Notes on a minibinder against a Pedobacter response regulator receiver domain

A phenylalanine, set between two prolines in a surface loop, marked the site on this target, the receiver domain of a Pedobacter response regulator. Beside it lay a largely hydrophobic helix face and a lysine near acidic residues. None of these binders was made or assayed, so every structure and binding effect is a prediction.

Target sequence: MELKKILVIDTEIHMLNLLGVILKGRYDLSMQSGPVEAMQWLHKGNMPDIIISEINMPYMSGSELISNLKISGLYRHIPIIVLSGIKDLSTQISAIPFKVDAYFSKPFNPLDLEMAMSNILASHAVN

Starting binder, 68 residues: MKFSDMSEEEQDELVSNVASKILKSQLEEAGEDDEDSEESQELLETYKKFIREALEDADVDIDLDELE

Predicted complex (target, then binder):
């Protein structure tokens, strides 16, 4: 059985560790500590089934990362879940000119994240 | 040190410490400090369940320094 591949992008080590604990064993995880590292990983030919990303990151905002993905014909269809501690996340997400598939404010409930991931993967499997 | 080598009390303390650090890190990122709220305590218990399950299933050396 082939595990779905998840790209996780967050500069906070505690968040990478938590997501590793929640998702490891159920998914094939790639953890990247920033948007540049994430883009490098993608450019090596890796293709995740879901991207889980923070949007408030130093050097390159998550909205810039999302924009770079959506310019690319290869990556524009990859589902994106946003996990962020930014205040008023719903307003910030609605200002992004691209679709995100789900978003959660930190501190987040892992059960809600897992449900969103399952729904997204079931949706994409239907075609 | 492997998780399975720890006493139950040591295991509980590790799981609680890790869960608390993760919750606190998220609250600090969000500009919050209400670790004792009912919502935060429910999350803490949920985090403990996931952390314990992962440590029990993997039974590998856990790098405790990465959790700090």

The binder laid two helices across the target's K106 to P110 loop and the helix bearing its H14, L18 and V21. Each variant was built on the working design, the best so far, and compared with it. Edits were dropped unless noted as kept.

1. E to V at position 29 and Y to L at position 47 sharply reduced predicted binding, leaving no reliable pose. E29, in helix 1, had formed a salt bridge with target K106, and Y47, in helix 2, had hydrogen-bonded to the target's F108 backbone. Neither replacement had a polar side chain to do the same.

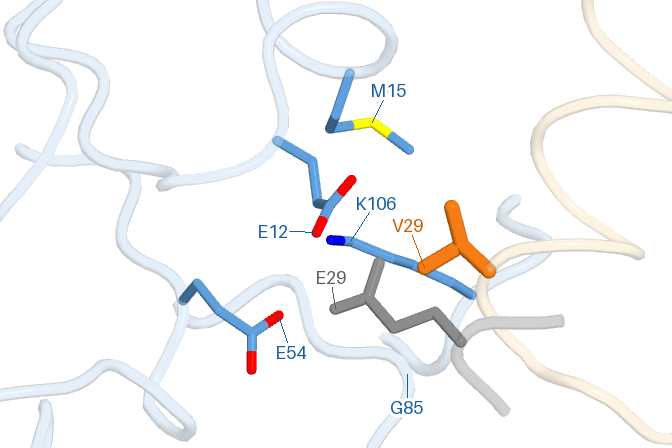
E to V at position 29 near target E54 and K106, with the old side chain gray, the new one orange and target residues blue. The close-ups each come from a single predicted structure, whose polar contacts are dashed; the discussion ignores those that don't recur across predictions.

2. With Q to E at position 26 and I to W at position 51, predicted affinity decreased greatly, and no dependable complex emerged. Q26, in helix 1, had hydrogen-bonded to the target's F108 backbone, probably through an amide donor that glutamate lacks. Tryptophan may also have crowded target V21, where I51 had rested.

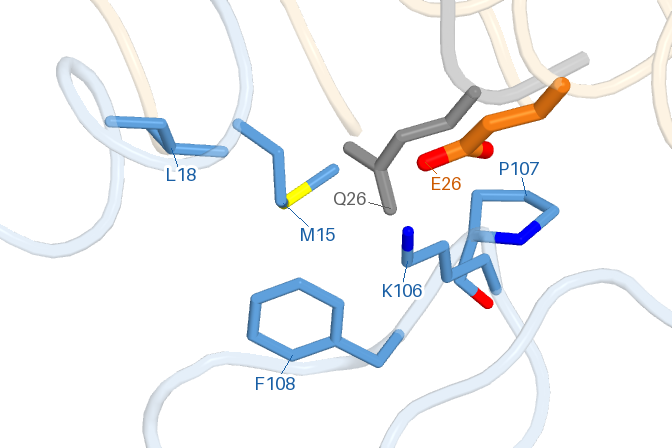
Q to E at position 26, beside target M15, K106, P107 and F108.

3. Y to L at position 47, paired with E to N at position 66, was predicted to be very harmful. The binder could not be placed with confidence. Loop residue E66 had only grazed target N17, so suspicion fell on losing Y47, with its hydrogen bond and its packing against target L18 and P110.

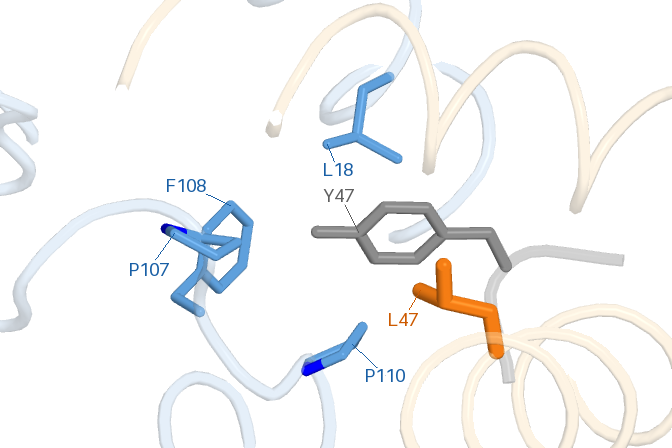
Y to L at position 47, beside target L18, F108 and P110.

4. I to V at position 22 and L to V at position 27 reduced predicted binding and left the pose uncertain. These helix 1 residues had touched target L18 and P107, respectively. Valine is shorter and favors helices less, but neither explanation could be confirmed.

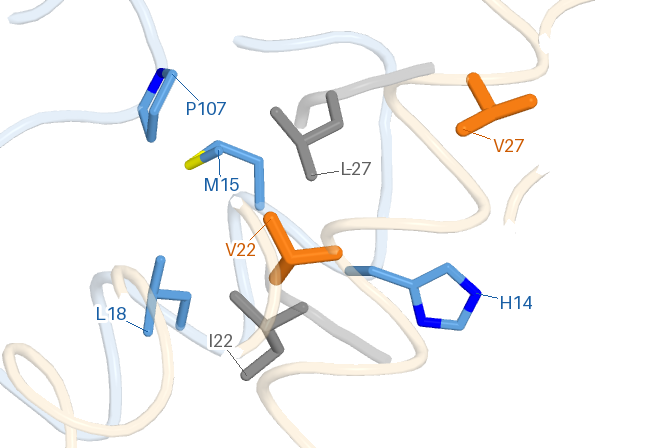
I to V at position 22 and L to V at position 27, near target L18 and P107.

5. After Q to Y at position 26 and T to H at position 46, predicted affinity fell steeply, with no trustworthy pose. Q26 had nestled against target M15 and K106 through F108, and T46 against target P110. Rings may have been too bulky for these spaces.

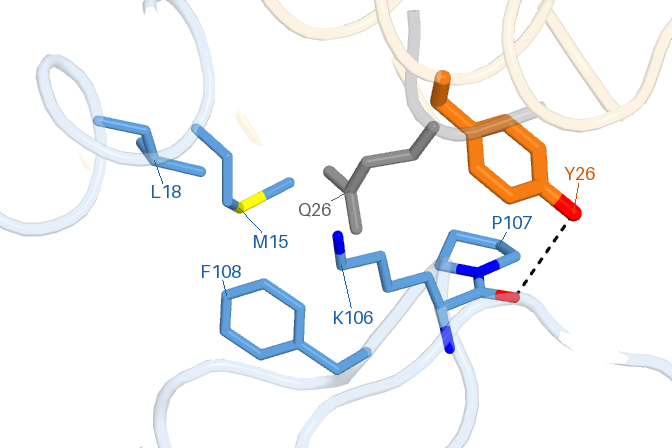
Q to Y at position 26, among target M15, K106, P107 and F108.

6. I to A at position 22 and F to L at position 50 greatly improved predicted binding. A22 still met target L18, while L50, in helix 2, retained target I22, P110 and L111 but left E114. Binder E29 gained a hydrogen bond to the target's G85 backbone and moved away from the like charge of D10. Binder S25 and I51 reached target E12 and L18, respectively, while T46 left target P110. The smaller side chains perhaps let the helices settle better, though neither could be credited alone. Both edits were kept in the working design.

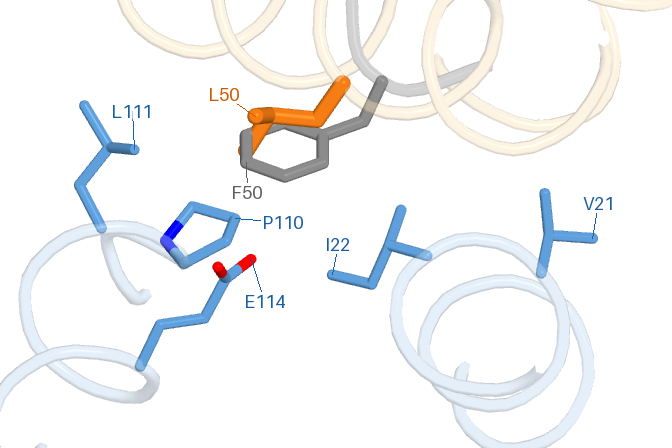
F to L at position 50, near target I22, P110, L111 and E114.

7. I to H at position 62 with E to Q at position 68 was predicted to be helpful. Neither position, both in the binder's tail, held a steady target contact before or after. Nearby L67 newly packed against target V21, but the contacts did not explain how the edits helped. Both were carried forward.

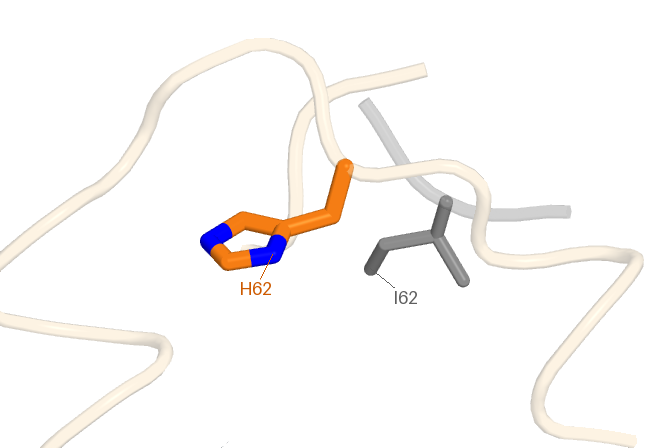
I to H at position 62, with no target residue near enough to draw.

8. S to A at position 16 and I to V at position 51 left predicted binding essentially unchanged. Position 16 stayed off the interface. V51 held target V21 but lost L18, which binder V18 now touched, possibly compensating. Binder H62 also met target K24.

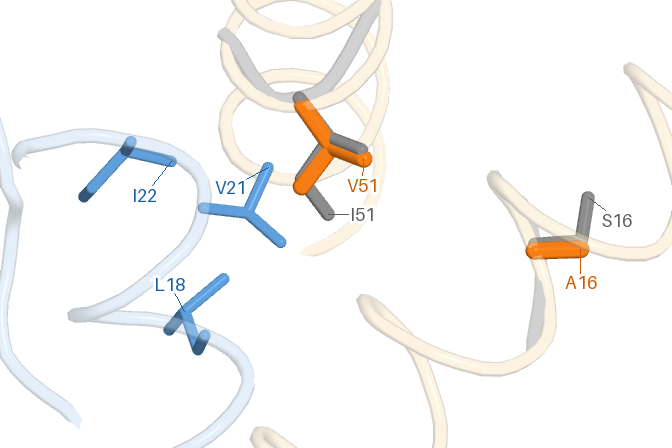
I to V at position 51 and S to A at position 16, with target L18, V21 and I22.

9. Predicted affinity decreased sharply with E to D at position 29 and Y to D at position 47. D29 preserved the salt bridge to target K106 but lost the G85 hydrogen bond and lay near the target's acidic D10 and E12 as well as E54. D47 hardly reached target L18 and P110 and made no bond to F108. Charge repulsion and lost packing probably both contributed.

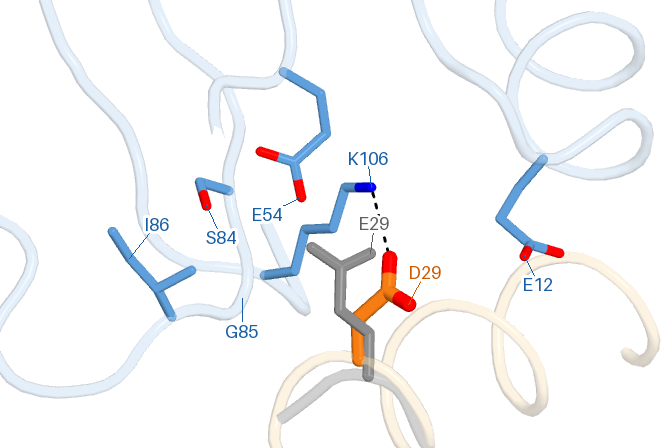
E to D at position 29, near target E12, E54, G85 and K106.

10. L to M at position 27 and L to Y at position 43 were predicted to be harmless. Y43, in helix 2, covered target P107, F108 and N109 as leucine had, and added a hydrogen bond to the P107 backbone. M27 only brushed target P107, so a gain and a loss may have cancelled.

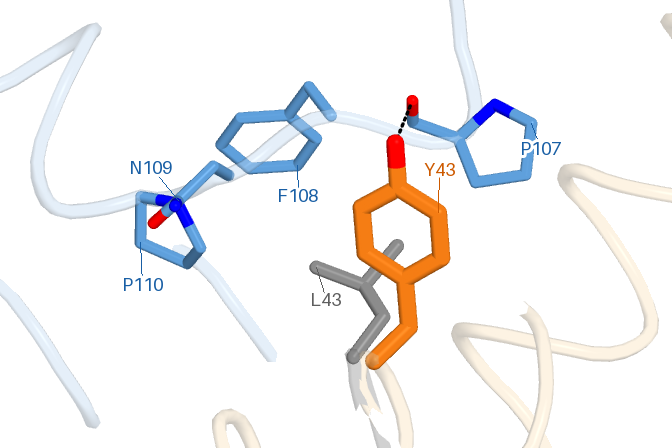
L to Y at position 43, against target P107, F108 and N109.

11. With S to N at position 40 and L to H at position 43, predicted binding was about the same. N40 skimmed target P107, and H43 retained P107 and F108 but lost N109. Binder D63 gained a salt bridge to target K24, while E29 lost its packing on K106. Position 43 appeared to tolerate a polar ring.

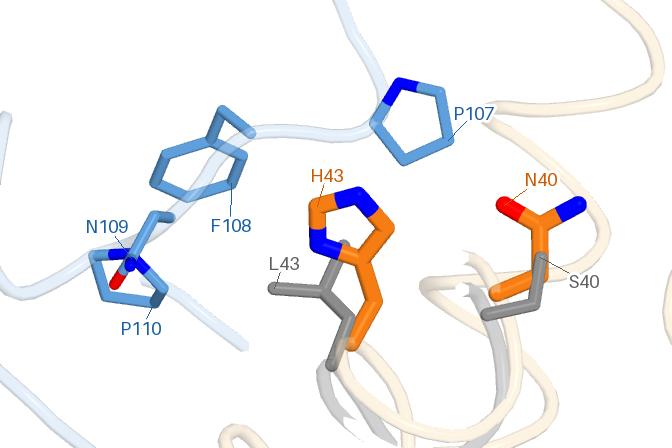
L to H at position 43 and S to N at position 40, beside target P107 to P110.

12. Q to L at position 26 and A to L at position 30 lowered predicted affinity greatly, and the model found no convincing pose. Leucine could not reproduce the Q26 hydrogen bond. A30 had sat just at the edge of target G85 and K106, where added bulk may also have interfered.

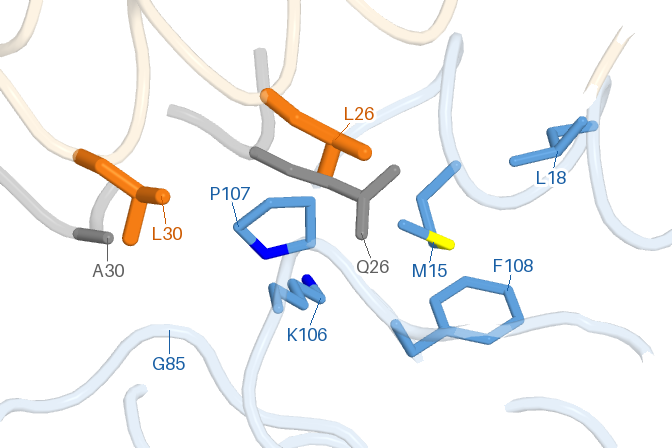
Q to L at position 26 and A to L at position 30, near target G85, K106 and F108.

13. K to S at position 21 with L to I at position 23 was predicted to be harmful. S21 still touched target H14, but I23 lost leucine's contact with target P107, and binder L67 left target V21. Isoleucine, branching nearer the backbone, may have been the wrong shape to reach the proline.

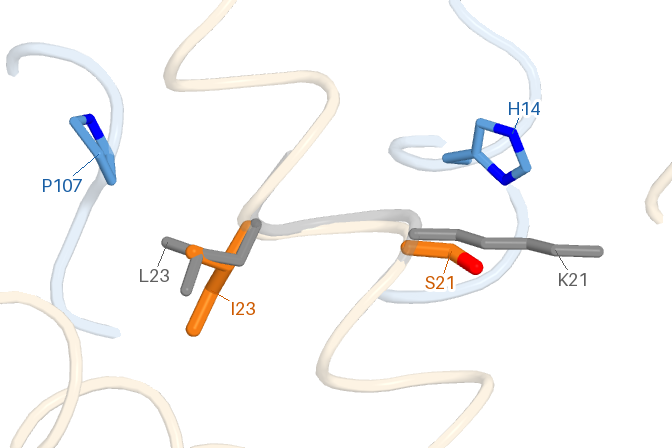
K to S at position 21 and L to I at position 23, with target H14 and P107.

14. S to K at position 25 and Y to I at position 47 decreased predicted affinity. K25 touched target E12 and H14 as serine had, without forming a salt bridge. I47 retained target P110 but lost L18 and the F108 hydrogen bond, the likelier cause. Binder L23 also slipped off target P107.

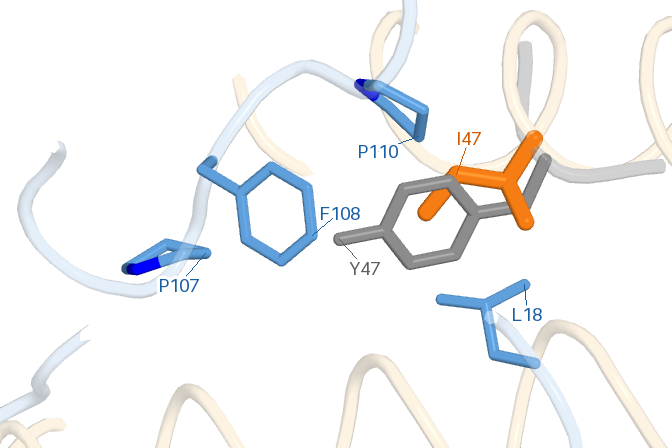
Y to I at position 47, near target L18, F108 and P110.

15. Following L to E at position 43 and E to Q at position 66, predicted binding was much reduced. E43 touched only target P107, giving up F108 and N109, and Q66 lost a marginal contact with target N17. Binder A54 also left target V21. Since tyrosine and histidine had been tolerated at position 43, negative charge seemed a likelier problem than polarity itself.

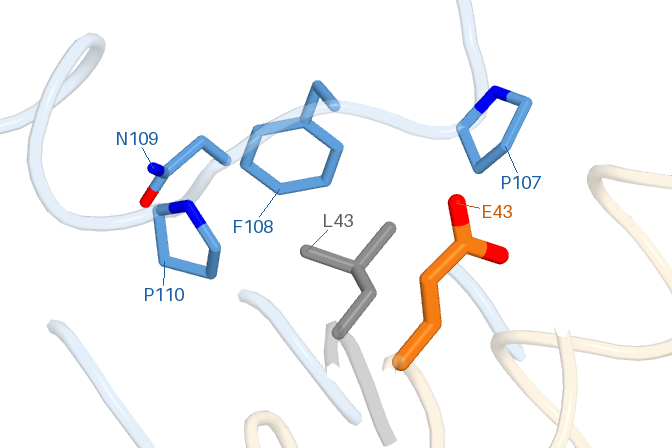
L to E at position 43, beside target P107, F108 and N109.

16. A to I at position 22 and Q to A at position 26 were predicted to be harmful. The restored isoleucine touched target H14 as well as L18, but A26 retained only target P107 and made no hydrogen bond. Binder E29 lost its bond to target G85, and I51 left target L18. New contacts, including a hydrogen bond from binder S25 to target E12, apparently did not compensate.

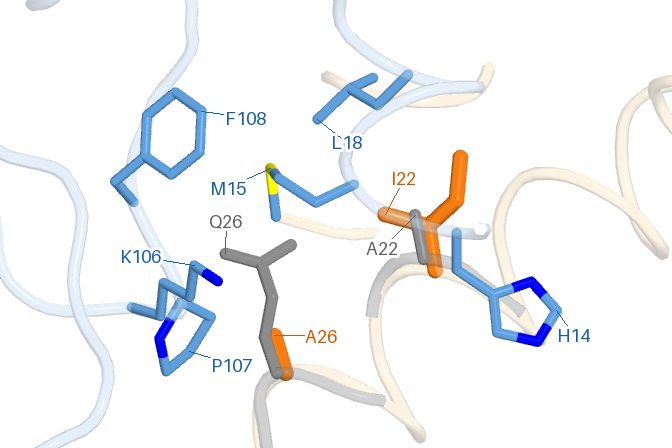
Q to A at position 26 and A to I at position 22, near target H14, L18, P107 and F108.

17. Q to L at position 26 and L to F at position 67 brought a large decrease in predicted affinity. L26 packed against the same target residues as glutamine but lacked the F108 hydrogen bond, suggesting that filling the space was not enough. However, F67 also lost target N17 and V21, and binder E29 shifted from target G85 toward D10, so the cause was not isolated.

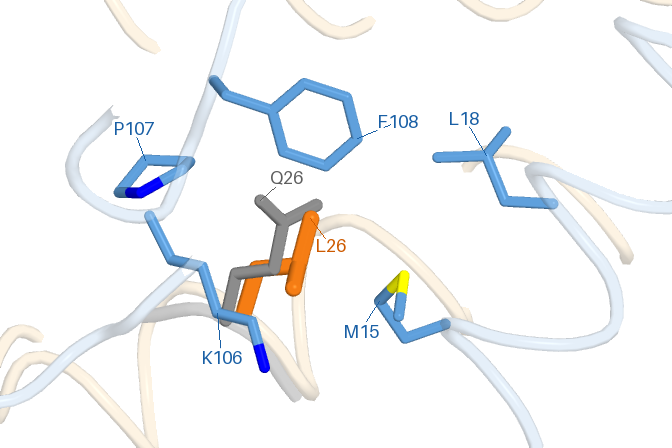
Q to L at position 26, among target M15, K106, P107 and F108.

18. With Y to W at position 47 and L to M at position 50, predicted binding was reduced. W47 retained target P110 but lost L18 and the F108 hydrogen bond, so an aromatic ring alone seemed insufficient. M50 reached target I22 and E114 in addition to P110 and L111, much as the original phenylalanine had.

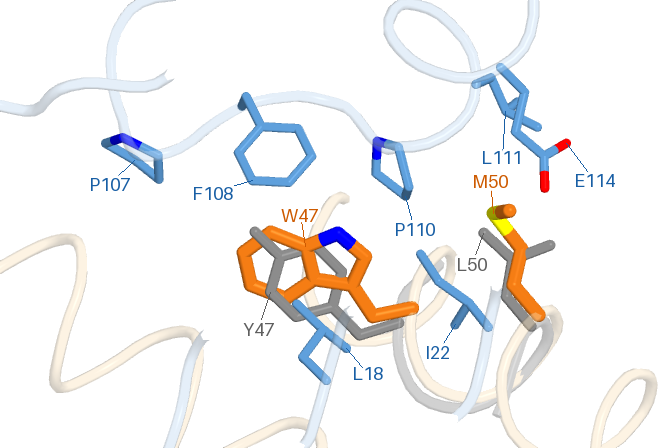
Y to W at position 47 and L to M at position 50, near target L18, I22, F108 and P110.

19. L to W at position 27 and L to K at position 67 decreased predicted affinity. W27 still touched target P107, gaining nothing from its size. K67 lost target N17 and V21, plausibly because a charged side chain prefers solvent to that partly hydrophobic surface.

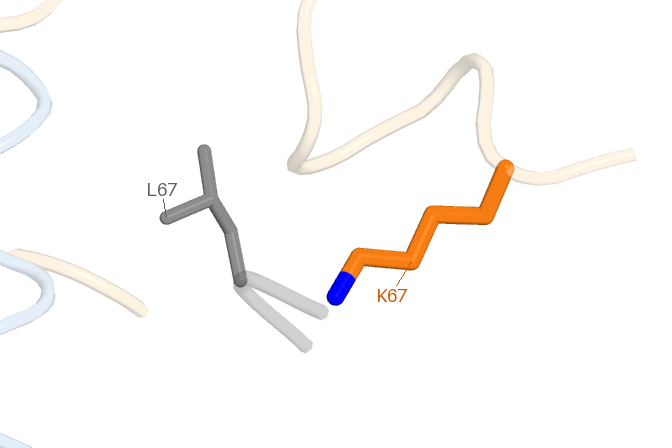
L to K at position 67, with the old binder laid onto the new pose and no target residue near enough to draw.

The best design overall was variant 7, with I to A at position 22, F to L at position 50, I to H at position 62 and E to Q at position 68. Its predicted binding was far better than the starting binder's, and its interface was modelled with confidence.

Final binder: MKFSDMSEEEQDELVSNVASKALKSQLEEAGEDDEDSEESQELLETYKKLIREALEDADVDHDLDELQ

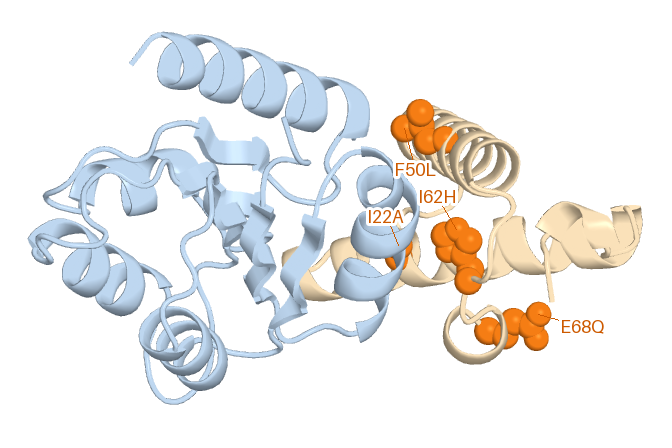
The final complex, with the target pale blue, the binder pale orange and side chains that differ from the start as orange spheres.

Because edits came in pairs, the preferences of single positions remained inferences. The predictions most consistently favored binder Q26 and Y47, each combining packing with a hydrogen bond to the target's F108 backbone. Every variant replacing either had lower predicted affinity. They also favored glutamate at position 29, long enough to reach both target K106 and the G85 backbone.

Around these, the predictions favored modest hydrophobic side chains: A22 against target L18 together with L50 against P110 and L111, leucines at positions 23 and 27 against P107, isoleucine or valine at position 51 against V21, and L67 against N17 and V21. Position 43 accepted leucine, tyrosine or histidine. They argued against acidic residues at positions 26, 43 and 47, against lysine or phenylalanine at position 67, and against trading either hydrogen bond to target F108 for hydrophobic bulk.